# A minibinder on a restriction endonuclease

The starting design, a 78-residue minibinder, sat against a restriction endonuclease from a Gammaproteobacteria bacterium, presenting an edge of its sheet, a loop and a helix. The structures and binding outcomes described here all came from computation, and none from experiment.

Target sequence: MIILKIDPNWLDIAYGEPETLNHQSVNSNSKITGTLGELATCQVLDGLGISFDFSDSKDYDLIVKGLRFDVKSSRASKYGKREAGNGLVTAYLRDHQKCDVYIFCCVDIDKEEIAVMGYCSKEWFWTTKKGKDYAAGEIVKTRPIKSDARLLGYRYLKDIEEIAKWKA

Starting binder: RKLDPANLRLLSRTETPAGVILTIYRDRKTGDTVVVLEKNGRRLIYVPEPGDTGISIDTLVRYFNRTVRREDRARRAQ

Computed backbone of the complex, before any changes:
Amino acid sequence: MIILKIDPNWLDIAYGEPETLNHQSVNSNSKITGTLGELATCQVLDGLGISFDFSDSKDYDLIVKGLRFDVKSSRASKYGKREAGNGLVTAYLRDHQKCDVYIFCCVDIDKEEIAVMGYCSKEWFWTTKKGKDYAAGEIVKTRPIKSDARLLGYRYLKDIEEIAKWKA
Amino acid sequence: RKLDPANLRLLSRTETPAGVILTIYRDRKTGDTVVVLEKNGRRLIYVPEPGDTGISIDTLVRYFNRTVRREDRARRAQ
Repeated sequence: MIILKIDPNWLDIAYGEPETLNHQSVNSNSKITGTLGELATCQVLDGLGISFDFSDSKDYDLIVKGLRFDVKSSRASKYGKREAGNGLVTAYLRDHQKCDVYIFCCVDIDKEEIAVMGYCSKEWFWTTKKGKDYAAGEIVKTRPIKSDARLLGYRYLKDIEEIAKWKA
Repeated sequence: RKLDPANLRLLSRTETPAGVILTIYRDRKTGDTVVVLEKNGRRLIYVPEPGDTGISIDTLVRYFNRTVRREDRARRAQ
């Protein structure tokens, strides 16, 4: 995983307006989290010299080496702490995504950090025996899952740097 | 982050093929580079951190353009 300090510019973008950053955010927490994760992912890809394009699709955010990438972001307290080595990444079944690859990010506003945790194939995410399915309302750690989902330990993700080695 | 327009010296202003107006200033008081992107009445301000960390300007332009297109599409669907 690659850990970034949150760029103050990313906070301004995610919250919508610099003048209202302190108390008048108009963006939902999920939109803020997703924006921060996407910007962190772009910063990592730029820093690694990995070319990408933005997508207009609802199903994926980026095109990288001809593949469709969706960036999935969560807050650090949701499904275990990354520092404890038992952190989980999540995808919801009803969020059908026509993509090839997931990238997972963990956003910690209090620490001002974003972890670009890694990637995996979407097909592998939904089929691996390393993942666990949960029905809506089931408790994961201390929280009920909101809808049918699959959870995976972040330790099974591939490092983002490996994408640079992909054959064109 | 507070910007005073009186301190901004224009360095360049260009329009990308996608219609994003890219304006680069120098803040004479702080020495910062200030990047302003504009399209369809929307604006993004970016002040790069010193050094080689951060997002490239090309990536920021493409991110902004997609954001504007998504917002325009959402407005038309309402």

On the binder's fourth strand, L44, Y46 and V47 met the target's N9, W10 and I13. In the following loop, I55 lay against target W10 and C42, and S56 hydrogen-bonded to target D46. The helix placed T59 and Y63 on a largely nonpolar patch around target L39, F52 and F54, while its arginines reached neighboring acidic residues.

Each mutant was made from, and compared with, the best design so far, called the parent. Residues belong to the binder unless assigned to the target.

## The helix and the loop before it

The mutant R62K/Y63P ranked far lower than the starting design. R62 had formed a salt bridge with target D53, and Y63 had covered target I13, L39 and F54. The mutant could not be placed reliably. Proline removes the aromatic ring and disrupts helical hydrogen bonding, making it a likelier cause than the conservative lysine.

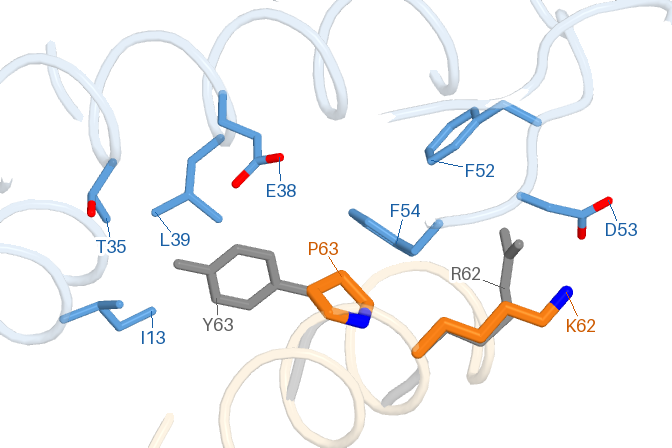
R62K and Y63P, laid onto the parent's pose near target L39, D53 and F54, with old side chains gray, new ones orange and target residues blue. Throughout, dashed lines are the polar contacts of just the one model drawn; the text counts only contacts that most of the models share.

R9Q/E49P/S56T was predicted to improve binding and became the parent. Threonine kept serine's hydrogen bonds to target D46 and, with its extra methyl group, also nestled against that residue. E49P removed a negative charge from beside target D7, while position 9 stayed clear of the target. Either closer packing or reduced repulsion could have helped.

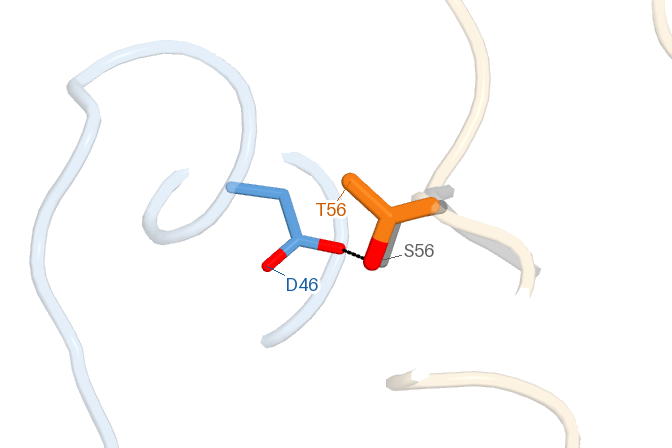
S56T beside target D46.

I45T/T56W was inferior by the score. Tryptophan still touched target D46 but lost the hydrogen bonds, and position 45 gave up its contact with target E19. Y46 also left target W10, and I55 left target C42, suggesting that the disturbance spread along the interface.

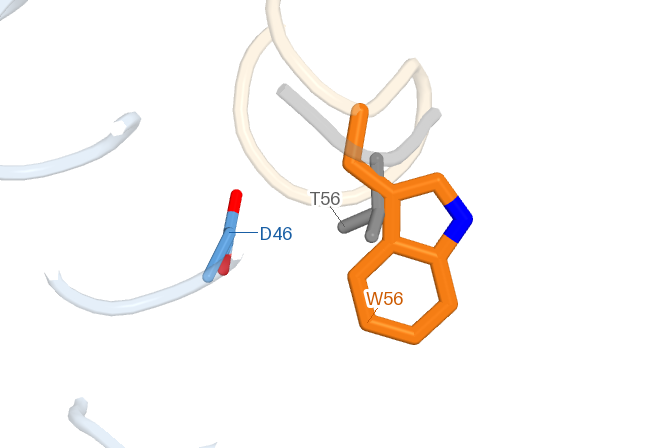
T56W beside target D46.

R1L/R69Y was predicted to impair binding severely. In the parent, R1 paired with target D12 and R69 with target D56. Neither neutral replacement could form a salt bridge, and no dependable binding geometry emerged to show which loss mattered more.

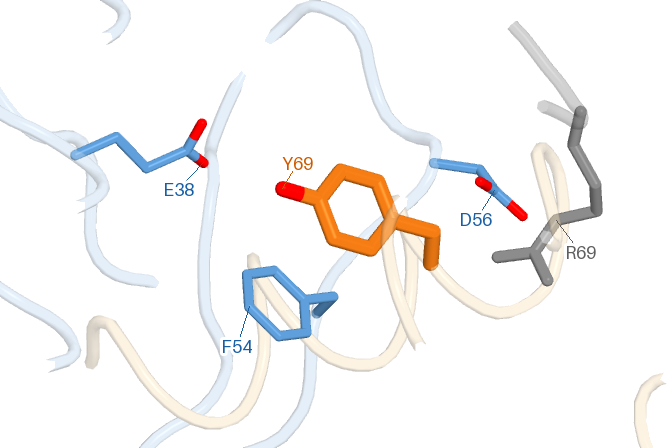
R69Y, laid onto the parent's pose near target E38, F54 and D56.

## The strand edge and the helix face

Y46F/R69K/R70Q ranked lower. Without its hydroxyl, residue 46 kept contact with target N9 but lost target W10. Lysine at 69 only grazed target D56, although R73 picked up a salt bridge there, and position 70 was marginal before and after. Even conservative substitutions thus seemed to loosen the fit.

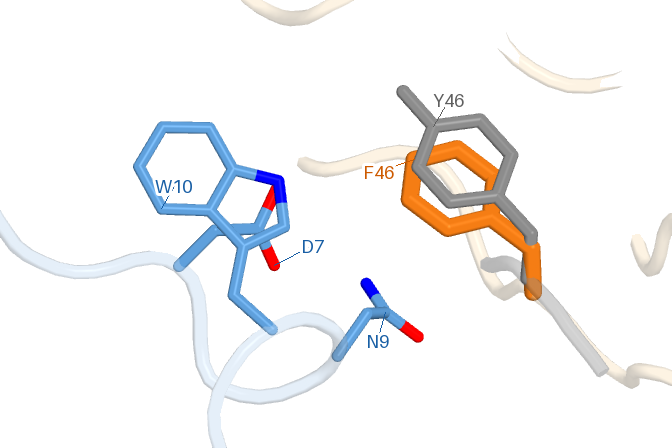
Y46F near target D7, N9 and W10.

By the score, T59R/Y63R/R66G was far inferior, and its placement was uncertain. It removed T59's hydrogen bond to target D46, Y63's ring and R66's salt bridge to target E38. Long, charged side chains probably suited the nonpolar patch poorly, and glycine may also have weakened the helix.

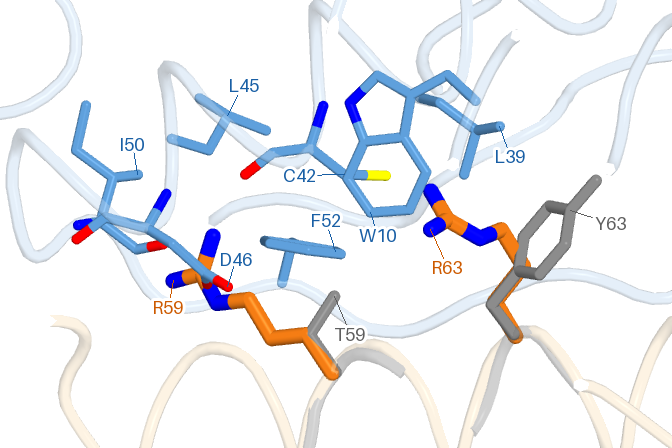
T59R and Y63R, laid onto the parent's pose near target W10, L39, C42, D46 and F52.

E15R/P48I ranked higher and was carried forward as the parent. Neither position made a lasting contact with the target, before or after. Y46, however, gained a hydrogen bond to target W10 and contact with target I13. Replacing a strand proline may have let the sheet settle better, an indirect effect that the contacts could not establish. The gain came despite losing R1's salt bridge to target D12 and bringing D52 near the like-charged target D7.

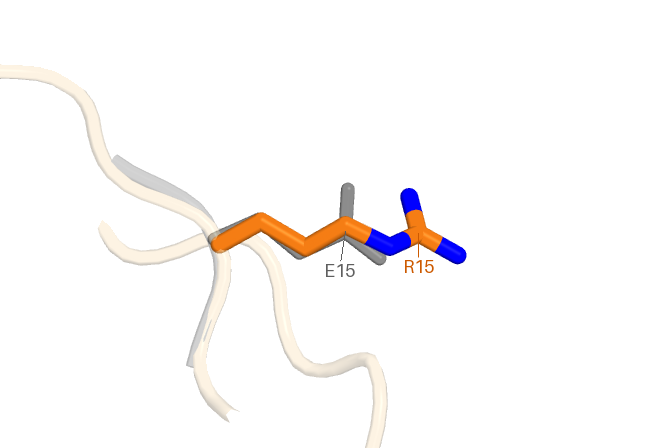
E15R, with no target residue near enough to be drawn.

## Around the target's C42 and D46

For I55N/T56K/Y63A, binding was predicted to be greatly impaired. I55 had fitted among target W10, L39, C42 and Q43. The mutant made this residue polar, removed the hydroxyl facing target D46 and cut Y63 back to a methyl group. No trustworthy pose remained, and lysine's charge, though complementary to aspartate, evidently did not compensate.

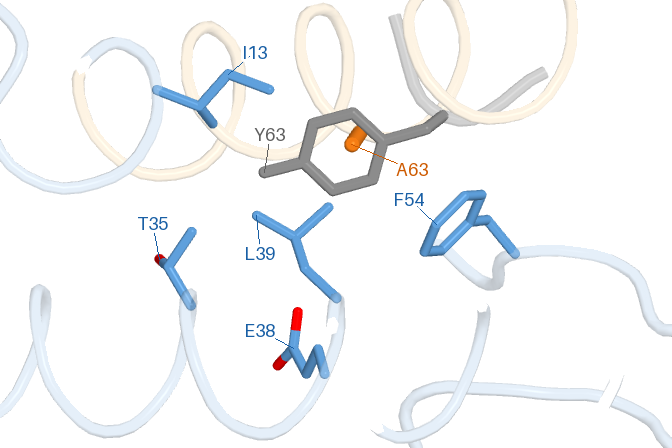
Y63A near target I13, T35, E38, L39 and F54.

T59L/E71H ranked below the parent. Leucine retained threonine's contacts with target C42, D46, F52 and F54 but could not hydrogen-bond to that aspartate. Nearby, T56 lost its backbone hydrogen bond to target D46, and I55 withdrew from target L39 and C42. Since position 71 did not engage the target, the larger, nonpolar residue at 59 was the likelier cause.

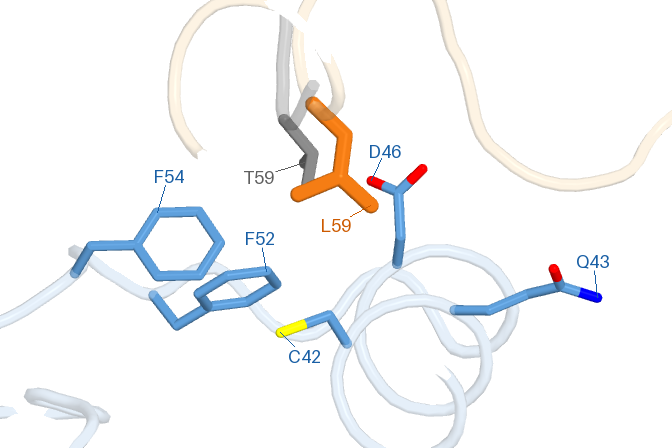
T59L among target C42, Q43, D46, F52 and F54.

L44Y/T59N was also inferior by the score. Tyrosine at 44 touched target I13, as leucine had, while Y63 lost that contact. Asparagine preserved the hydrogen bond to target D46 and the contact with target F52, but left target C42 and F54. Together with the leucine mutant, this suggested that position 59 needed both hydrogen bonding and compact nonpolar packing, which threonine combines.

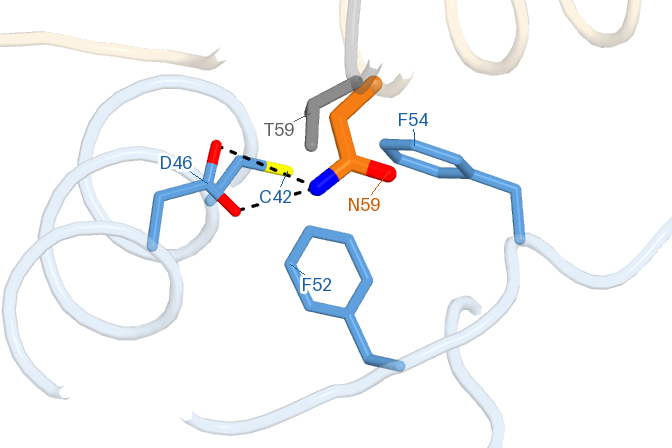
T59N near target C42, D46, F52 and F54.

L44A/I55A ranked far lower and could not be positioned with confidence. Alanine was probably too short to replace either L44 against target I13 or I55 between target W10 and C42. Remaining nonpolar appeared insufficient without the bulk to fill these sites.

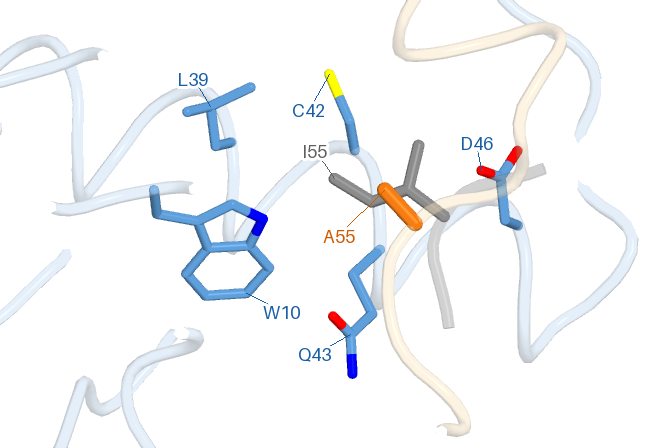
I55A near target W10, L39, C42, Q43 and D46.

## The target's W10 and its acidic rim

Y46H/R73N was predicted to impair binding. Histidine kept contact with target N9 but lost tyrosine's packing against target W10 and I13, along with the hydrogen bond. R73 had only brushed target D56, and asparagine no longer reached it. As with phenylalanine, a ring lacking tyrosine's reach and hydroxyl seemed an incomplete substitute.

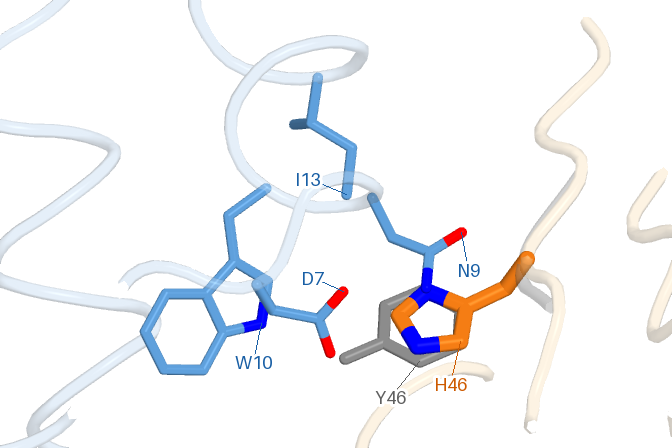
Y46H near target D7, N9, W10 and I13.

R43Q/R62Y/R66W ranked about level with the parent, which was retained. The salt bridges from R62 to target D53 and from R66 to target E38 disappeared, but both new rings lay against target F54. Tryptophan also contacted target E38 and D61 and hydrogen-bonded to the backbone of target S55, while Y63 gained a hydrogen bond to target E38. Position 43 stayed out of contact. New packing and hydrogen bonds apparently offset the lost charge pairs.

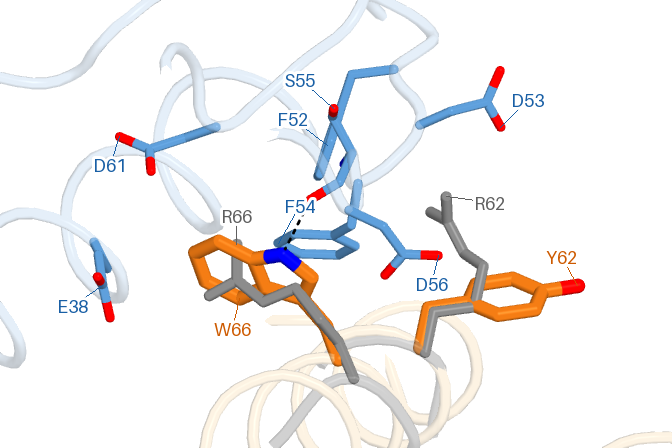
R62Y and R66W near target E38, D53, F54, S55 and D61.

Y46G/R69A was much inferior by the score. Glycine left only a faint contact with target N9 where tyrosine had also engaged target W10 and I13, and alanine abandoned the salt bridge to target D56. Both I55 and T59 lost target C42, so trimming these two flanking residues seemed to loosen the center as well.

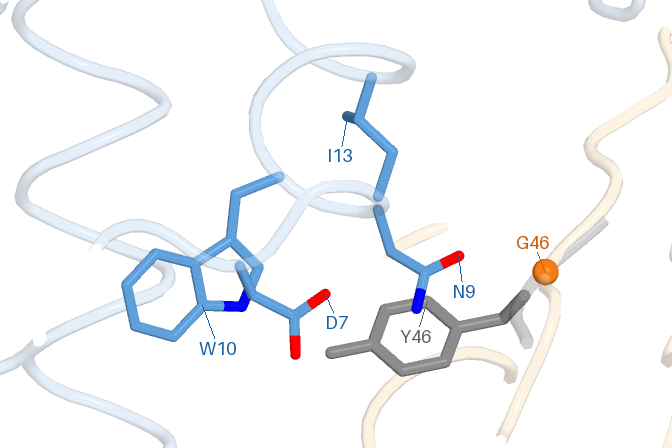
Y46G near target D7, N9, W10 and I13.

R62I/F64R/R73I ranked far below the parent, with no credible pose. R62's bonds to target D53 and the backbone of target F52 were forfeited, but tyrosine had given those up in a mutant that held its rank. R73 was marginal, and F64 did not engage the target, so the contacts explained little. Charge at 64 or β-branched isoleucines in the helix may have unsettled the binder itself.

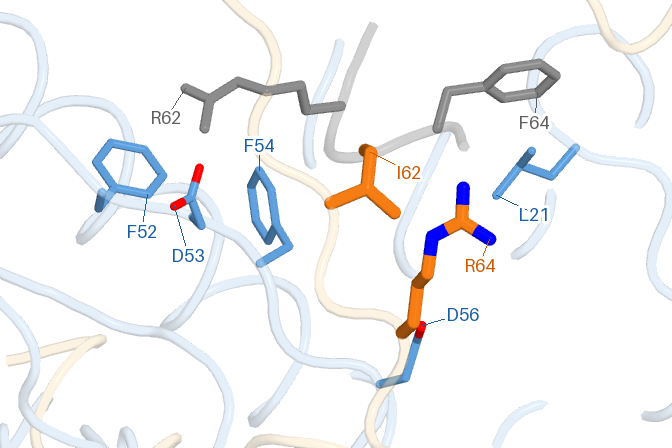
R62I and F64R, laid onto the parent's pose near target L21, F52, D53, F54 and D56.

## The nonpolar center

G54F/Y63L was predicted to impair binding. The binder's new phenylalanine rested against target Q43, which glycine had hardly reached. Leucine at 63 kept target L39 and F54 but fell short of target I13, and I55 lost target C42. Reduced coverage at 63 or lost loop flexibility at 54 could have outweighed the added contact.

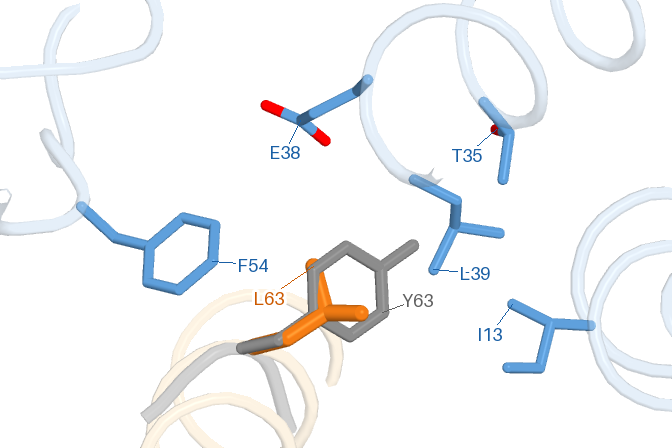
Y63L near target I13, T35, E38, L39 and F54.

A large drop in rank followed I55Y/T59H/R66S. Tyrosine at 55 kept target L39 and C42 but lost target W10 and Q43. Histidine still hydrogen-bonded to target D46 but left target C42 and F54. Serine gave up R66's salt bridge to target E38, which R70 took over. T56 lost its hydrogen bonds to target D46, suggesting that the rings had pushed the loop out of position.

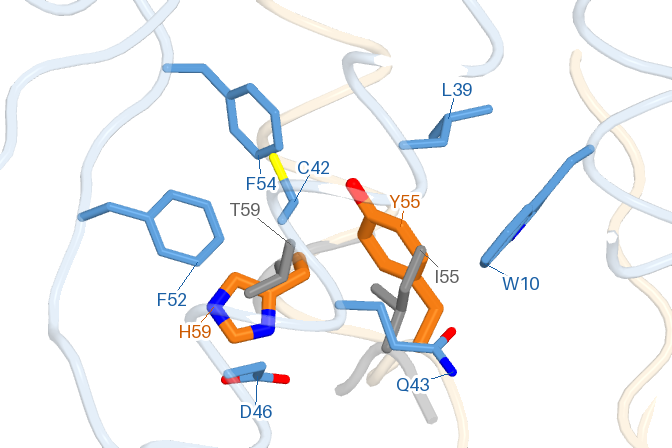
I55Y and T59H among target W10, L39, C42, D46, F52 and F54.

I45Y/Y46T/T59Y was far inferior by the score and yielded no reliable arrangement. I45 had only skimmed target N9. Threonine at 46 was probably too short to span target N9, W10 and I13, and tyrosine at 59 too bulky for the space beside target C42 and D46.

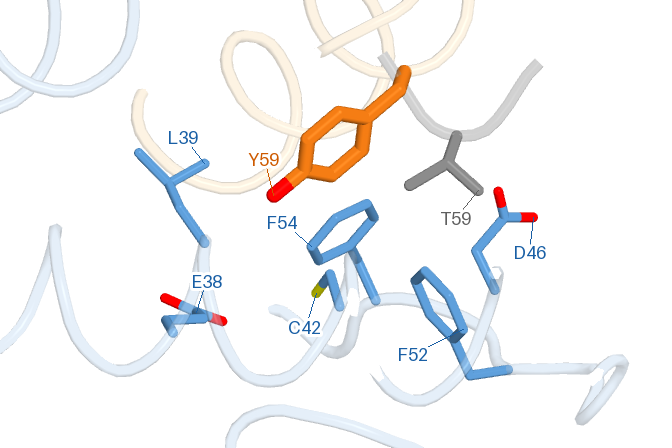
T59Y near target E38, L39, C42, D46, F52 and F54.

## What the target asked of a binder

The best design combined R9Q, E15R, P48I, E49P and S56T. It ranked far higher than the starting design, and its interface was modelled with confidence.

Final binder: RKLDPANLQLLSRTRTPAGVILTIYRDRKTGDTVVVLEKNGRRLIYVIPPGDTGITIDTLVRYFNRTVRREDRARRAQ

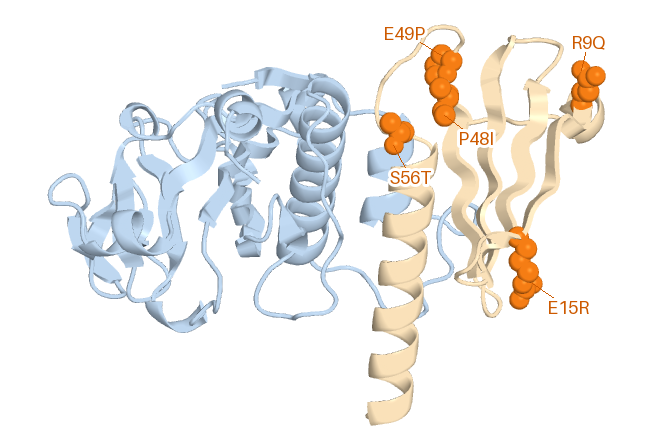
The final complex, with the target pale blue, the binder pale orange and side chains that differ from the start as orange spheres.

Every mutant carried several substitutions, so preferences at single positions remained inferences. The predictions favored a nonpolar center: tyrosine at 46 against target N9, W10 and I13, a branched aliphatic residue at 55 between target W10 and C42, and tyrosine at 63 across target I13, L39 and F54. L44 and the backbone of V47 completed the strand edge. Target D46 was best met by small hydroxyl-bearing residues, with threonine at both 56 and 59.

At the rim, the predictions favored keeping R69 opposite target D56, while 62 and 66 accepted either arginines or a tyrosine and tryptophan pair lying against target F54. They argued against shrinking or charging the nonpolar anchors, enlarging 55, 56 or 59, and putting proline or glycine in the contact helix. Removing the acid near target D7 and the strand proline at 48 each accompanied a predicted gain.